The target is a DUF1349 domain-containing protein.

Target sequence: MTSSDSTTSAPPPPAGPEPFDLRDTWRWSGEPAAWSLTGGSLEITAPGHSDLYSLPGSHEVANLPLLQRAVHGDFTAWTRVTVRRGSSFADAGGLALHGAEHWLKVCVERGRDGGWSIVTVVSAPHSDEAAGPALVTPAADLLITRQGRRCAVRVRADATEPWRVVRTFHGPPETRLRLGLFAQAPFSESASATFEPVRLAATALADRR

Starting binder sequence: MSREELLAKLEKAQKHPDWVVAQAAATLLFLMSSEGRSWSLEYKRELVDIARQDAEDDPYADILEELFDRFEELELR

Computed backbone of the complex, before any changes:
Amino acid sequence: MTSSDSTTSAPPPPAGPEPFDLRDTWRWSGEPAAWSLTGGSLEITAPGHSDLYSLPGSHEVANLPLLQRAVHGDFTAWTRVTVRRGSSFADAGGLALHGAEHWLKVCVERGRDGGWSIVTVVSAPHSDEAAGPALVTPAADLLITRQGRRCAVRVRADATEPWRVVRTFHGPPETRLRLGLFAQAPFSESASATFEPVRLAATALADRR
Amino acid sequence: MSREELLAKLEKAQKHPDWVVAQAAATLLFLMSSEGRSWSLEYKRELVDIARQDAEDDPYADILEELFDRFEELELR
């Protein structure tokens, strides 16, 4: 009298993307110009001239407000990012992975031509920027995966598309890092982006290398 | 195969010299952990689909396909 399919779900609701818990899990590194939660979707409005970039003698700025949470060890995190307002070069929304002295940001970013693309910046400790694929709309699903210091960024335009690796990088050395969400307005007075709840799994994905 | 047999295969595969095999096994082990089992079927399938895409071009695709097929039969139906 044994049944392999008698196991039931736990009484609590099945896990899935949780609404943003701004009391305990998610915390601001600095104040954005505004933020709101509507239907579980987070909107962040960037202060003017906000950026994260470390290029000594040229562009060194670290005033970007980030909504951050701790992540530990190996993980994979993903969400959808949409820029709602972005009329100037480098206006963007995105994800960041931040250690003490190393970081990565991946942006849905407005280019000088008014188009949108993926841009990644890795700082270890100086910024190394890469132009990624163009986007038809100012939105993408963004994914960061970490196996020790082997890290990758993946994107897809929407759920009907396959994920594509757009950056691999040697990530921050710390076991405990901060995963962040942001909007930025590096050369303008304002920009805003929205974020769906973040999916977070305590495992890495293969980086194809 | 039973759940216990799959766990044993995944634990062995996690130590495979091909790191794509090892990482796929680690992902399936996470989904079989108490945390992963609490996920909805939709979210589990989303993660499995990502991991399968990663395995497509791997020299050990037959091992990977078997592990994914057995996992889906046991855990995603």

All structures and binding effects described here come from computation, not from measurement.

Trial 1. In the starting design, the first reference, the binder's loop residue W39 rests against target L200 and A201. Does W39M improve predicted binding?

Prediction: No, it makes binding far worse. The variant cannot be placed on the target with confidence. A slim, flexible methionine probably cannot replace the broad surface of the tryptophan ring.

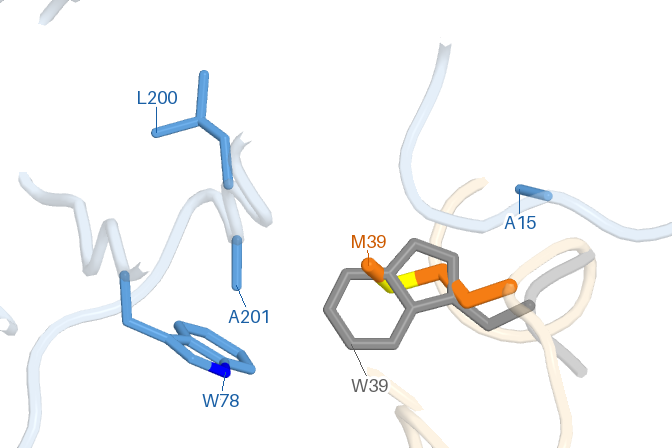
W39M overlaid on the reference pose, with the old side chain gray, the new one orange, and target A15, W78, L200 and A201 blue. These views use one predicted model apiece and draw its polar contacts as dashes; a bond that most other predictions lack is treated as absent in the text.

Trial 2. Binder E35, in helix 3, only grazes target A202. Is the expected effect of E35D on affinity enhancing, neutral or detrimental?

Prediction: Strongly detrimental. No reliable bound arrangement emerges. Aspartate keeps the charge and is just one carbon shorter, and the faint original contact does not explain so large a loss.

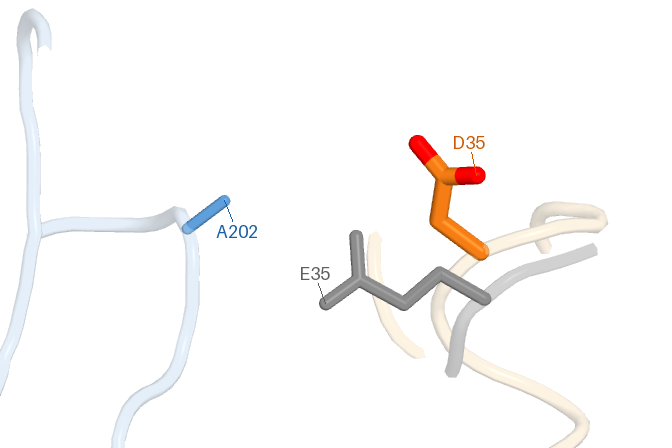
E35D overlaid on the reference pose, beside target A202.

Trial 3. The binder's loop residue S40 brushes target A15, and D54, in its helix 4, forms a salt bridge with target R154. Would S40F with D54I be expected to give a better binder?

Prediction: No, a far worse one. Its position on the target is uncertain. Isoleucine cannot form the salt bridge, and phenylalanine may crowd the loop, so either change could be responsible.

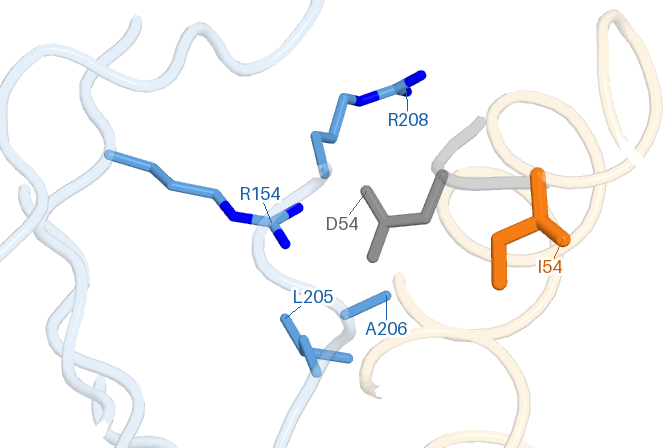
D54I overlaid on the reference pose, with target R154, L205, A206 and R208.

Trial 4. In binder helix 4, E46 lies against target W78 and R199, hydrogen-bonds to W78, and forms salt bridges with R156 and R199. Binder Q53 hydrogen-bonds to the backbone of target W163. Is the variant with E46F and Q53K predicted to bind worse?

Prediction: Yes, far worse. It has no dependable pose. Losing an acid and adding a lysine probably suits this arginine-rich surface poorly, though the two effects cannot be separated.

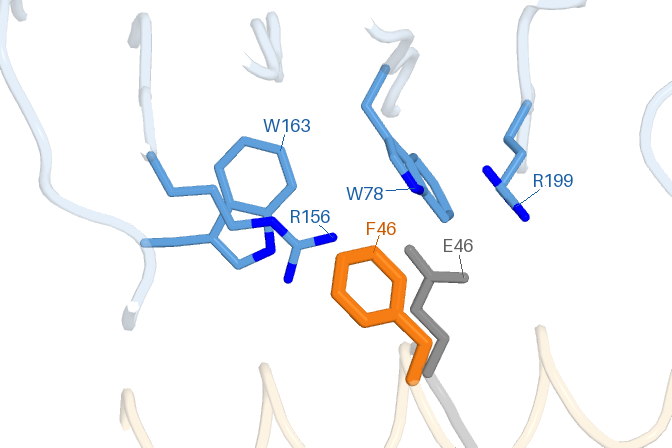
E46F overlaid on the reference pose, with target W78, R156, W163 and R199.

Trial 5. Binder T27, in helix 2, sits against target T203. Does T27V tend to improve or spoil modelled binding?

Prediction: It improves it greatly, and the variant becomes the reference. V27 makes only light contact with target T203, A204 and L205, so contacts alone do not explain the size of the gain. Valine keeps threonine's branched shape but swaps its hydroxyl for a methyl, which may be easier to bury beside this largely nonpolar stretch.

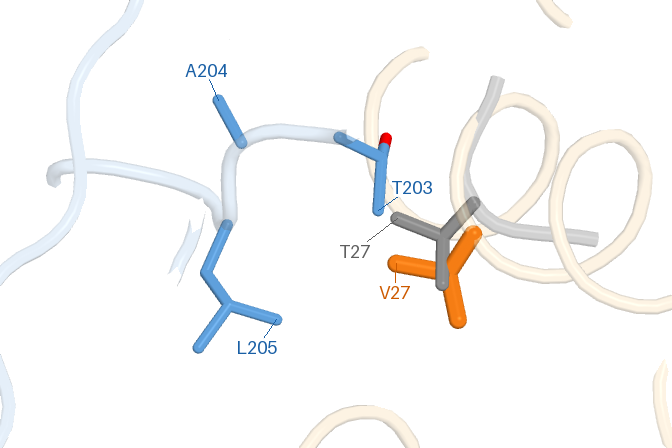
T27V with target T203, A204 and L205.

Trial 6. Binder V27 now skims target T203, A204 and L205, while binder D54 pairs with target R154. With V27L and D54R, is the binder expected to become less sticky toward the target?

Prediction: Yes, much less sticky. No convincing complex results. Arginine would put a positive charge beside target R154, and leucine may be too long for position 27. Either could account for the loss.

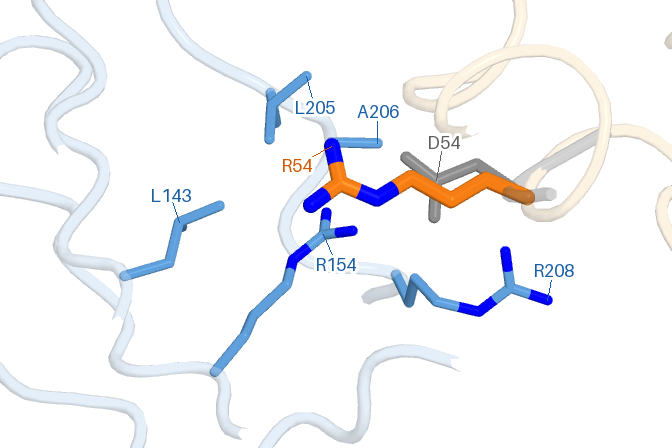
D54R overlaid on the reference pose, with target L143, R154, L205, A206 and R208.

Trial 7. F30, in binder helix 2, covers target A201, A202 and T203, and L47, in binder helix 4, leans on target W78. Do F30W and L47F together improve predicted binding?

Prediction: Yes, by a wide margin, and both join V27 in the reference. W30 keeps the same partners, while F47 reaches target T76, W78, A201, T203 and L205. Binder W19 gains a hydrogen bond to target Q147 and contact with D207, and binder W39 now meets target W78. Binder S40 loses a backbone hydrogen bond to target A15, and binder E46 stops packing against target R199. The larger rings plausibly fill the interface more fully, though neither can be credited alone.

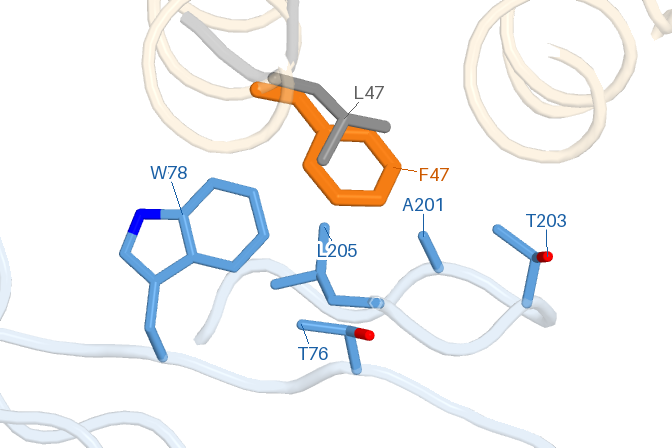
L47F with target T76, W78, A201, T203 and L205.

Trial 8. Y43, in binder helix 4, contacts target G16, P17 and R199. Is Y43W enhancing, neutral or detrimental for computed affinity?

Prediction: Enhancing, so W43 is carried into the reference. It keeps target P17 and R199 and trades G16 for P197 and V198. The wider ring probably covers these target residues better, outweighing the loss of binder E46's salt bridge to target R156 and binder I50's contact with target L143.

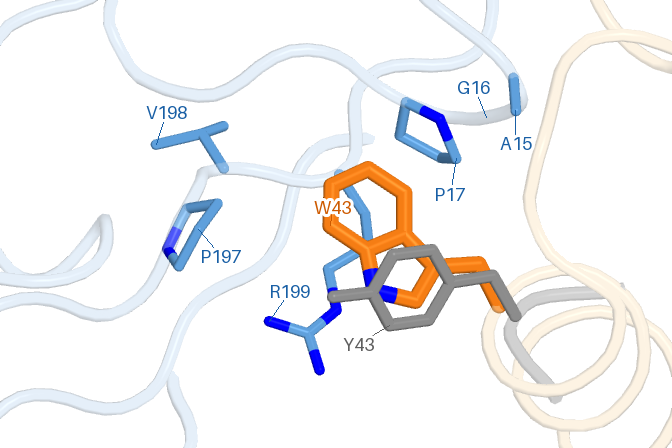
Y43W with target A15, G16, P17, P197, V198 and R199.

Trial 9. Binder W39 now nestles among target P17, W78, R199, L200 and A201. Binder E46 touches and hydrogen-bonds to target W78 and forms a salt bridge with R199. Would W39V with E46Q be expected to give a better binder than the reference?

Prediction: No, a far worse one. The variant finds no clear placement. As with methionine earlier, a smaller residue at 39 probably leaves a gap, but removing the charge at 46 may also contribute.

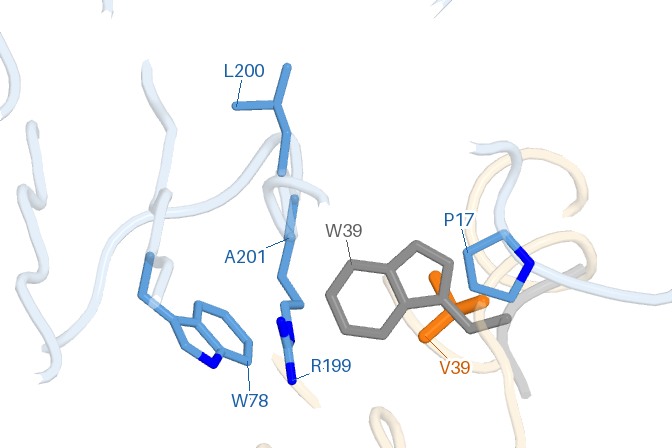
W39V overlaid on the reference pose, with target P17, W78, R199, L200 and A201.

Trial 10. Q23, in binder helix 2, hydrogen-bonds to target Q147 and the backbone of A204, and lies along L205 and A206. Is the Q23T variant predicted to bind worse?

Prediction: No, about equally, and the reference keeps Q23. T23 still touches target L205 and A206 but makes neither hydrogen bond, and binder W19 loses contact with target R150. Those bonds may bring little net benefit, since water can satisfy the same groups.

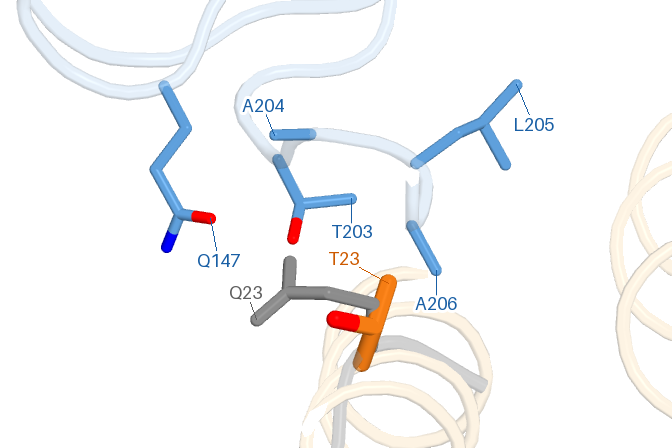
Q23T with target Q147, T203, A204, L205 and A206.

Trial 11. The binder's loop residue Y60 has no consistent contact with the target. Does Y60N tend to improve or spoil modelled binding?

Prediction: It seems to do neither, and the change is not kept. N60 also finds no lasting partner on the target, which suggests that this position lies outside the interface.

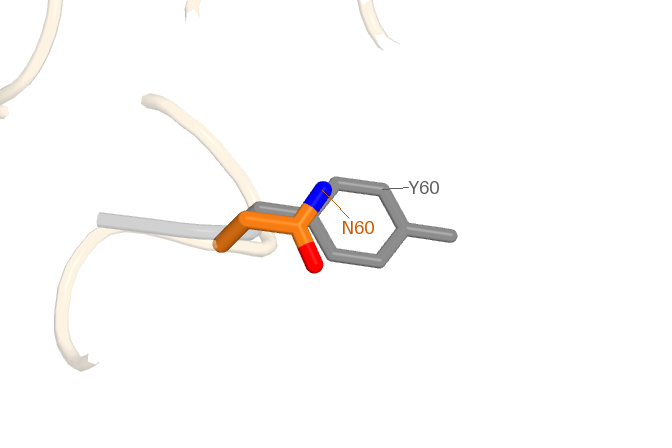
Y60N, with no target residue near enough to draw.

Trial 12. Binder Q23 has its hydrogen bonds to target Q147 and A204, whereas L74, in binder helix 5, makes no regular target contact. With Q23T and L74V, is the binder expected to become less sticky?

Prediction: No, about equally sticky, and the reference stands. T23 again rests on target L205 and A206, binder W19 again loses target R150, and V74 stays uninvolved. The match with Q23T alone suggests that L74V has little effect.

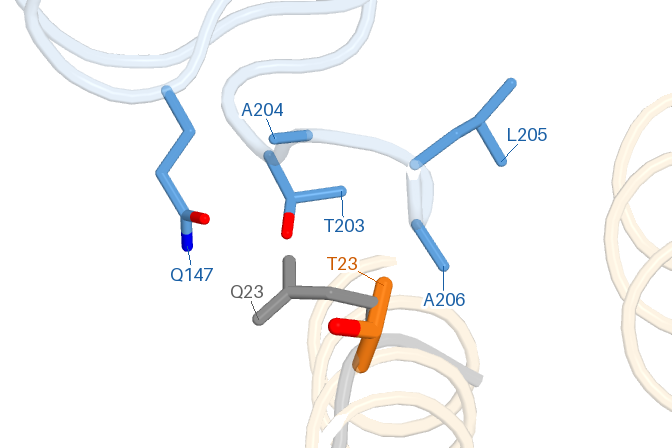
Q23T in the double variant, with target Q147 and T203 through A206.

Trial 13. S38, in binder helix 3, lightly touches target A15, G16 and P17. Does S38L improve predicted binding?

Prediction: No, it makes binding worse. L38 grazes only target P17, so the extra bulk buys no packing. A small polar residue may better suit the end of this helix, next to binder W39.

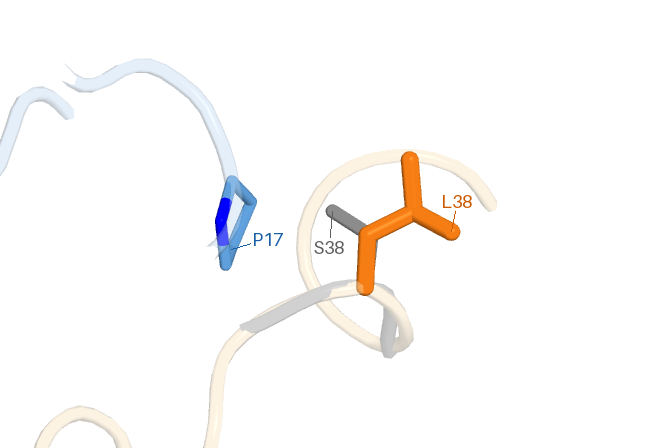
S38L with target P17.

Trial 14. Binder E46 engages target W78 and forms a salt bridge with R199, while binder D54 forms one with target R154. Are E46Q and D54Q together enhancing, neutral or detrimental for computed affinity?

Prediction: Severely detrimental. The way the variant would sit on the target is unresolved. Glutamine can hydrogen-bond but carries no charge, which suggests that at least one of the two salt bridges matters.

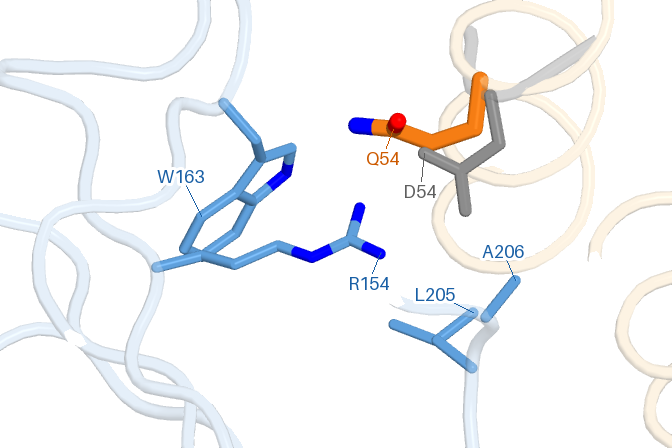
D54Q overlaid on the reference pose, with target R154, W163, L205 and A206.

Trial 15. Binder Q23 reaches target Q147 and the A204 backbone with hydrogen bonds, and touches L205 and A206. Would Q23N be expected to give a better binder?

Prediction: No, a roughly equivalent one, so Q23 stays. N23 contacts target A206 and hydrogen-bonds to its backbone, while binder W19 exchanges target R150 for R208. The shorter amide appears to find a comparable fit along the same target loop.

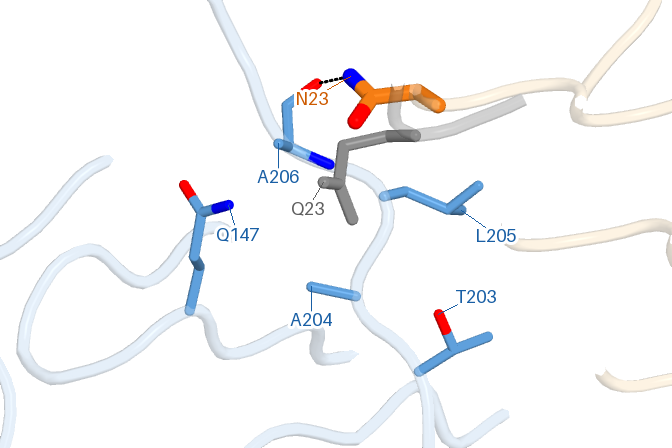
Q23N with target Q147, T203, A204, L205 and A206.

Trial 16. Binder Q23 contacts target Q147 and A204 through A206, while L64, in binder helix 5, has no persistent target partner. Is the variant with Q23T and L64M predicted to bind worse?

Prediction: No, about equally, and neither change is kept. T23 touches target L205 and A206 without the hydrogen bonds. M64 gains no stable target contact, which probably explains why it adds nothing evident.

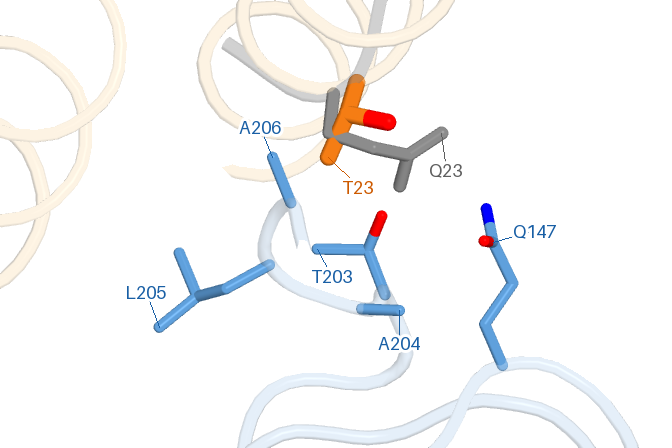
Q23T in this variant, beside target Q147 and T203 through A206.

Trial 17. Binder Q23 sits against target L205 and A206 while hydrogen-bonding to Q147 and the A204 backbone. Does Q23W tend to improve or spoil modelled binding?

Prediction: It spoils it badly. No trustworthy pose remains. Because threonine and asparagine give up the original hydrogen bonds at little cost, tryptophan's bulk is the likelier cause.

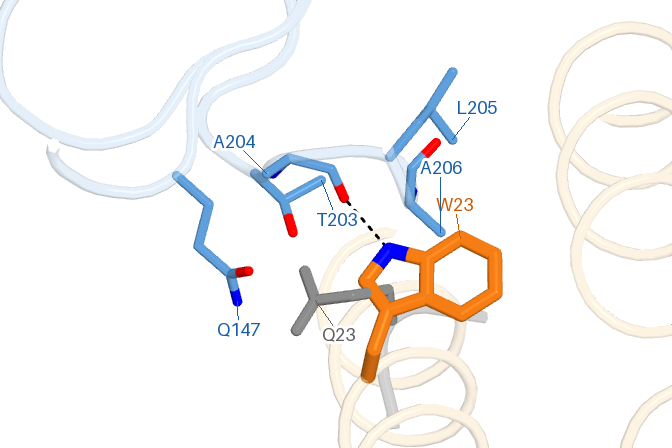
Q23W with target Q147, T203, A204, L205 and A206.

Trial 18. Binder V27 brushes target T203 through L205, and binder W43 lies across target P17, P197, V198 and R199. With V27F and W43E, is the binder expected to become less sticky?

Prediction: Yes, far less sticky, and the reference is unchanged. The complex is no longer well defined. Phenylalanine may overfill position 27, and glutamate gives up the ring surface at 43, but their separate effects are unknown.

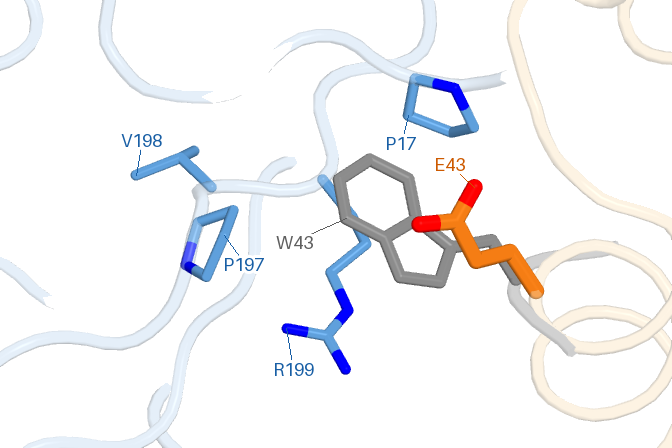
W43E overlaid on the reference pose, with target P17, P197, V198 and R199.

The best design overall is the one from trial 8, carrying T27V, F30W, Y43W and L47F. Its interface is modelled with confidence, and it is predicted to bind far better than the starting design.

Final binder sequence: MSREELLAKLEKAQKHPDWVVAQAAAVLLWLMSSEGRSWSLEWKREFVDIARQDAEDDPYADILEELFDRFEELELR

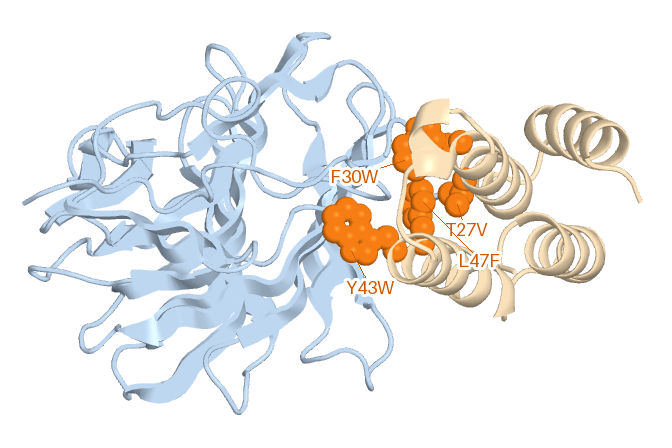
The final complex, with the target pale blue, the binder pale orange, and side chains that differ from the start as orange spheres.

Against this target, the predictions favor large aromatic side chains at binder positions 30, 39, 43 and 47, spread over target P17, W78 and much of the stretch from P197 to L205. Single changes support W39 and W43, while W30 and F47 are supported only as a pair. Position 27 does best with a compact, nonpolar valine. The predictions also favor keeping the acids E46 and D54 opposite target R199 and R154, although neither is changed in isolation. Binder W19, I50 and Q53 complete the modelled interface, with their individual contributions untested.

Binder position 23 accepts glutamine, threonine or asparagine, and the changes tried at 60, 64 and 74 make little predicted difference. The predictions argue against tryptophan at 23, aspartate at 35, leucine at 38 and a smaller residue at 39. On the less certain evidence of paired changes, they also discourage enlarging V27, replacing W43 with an acid, and removing or reversing the negative charges that face the target's arginines.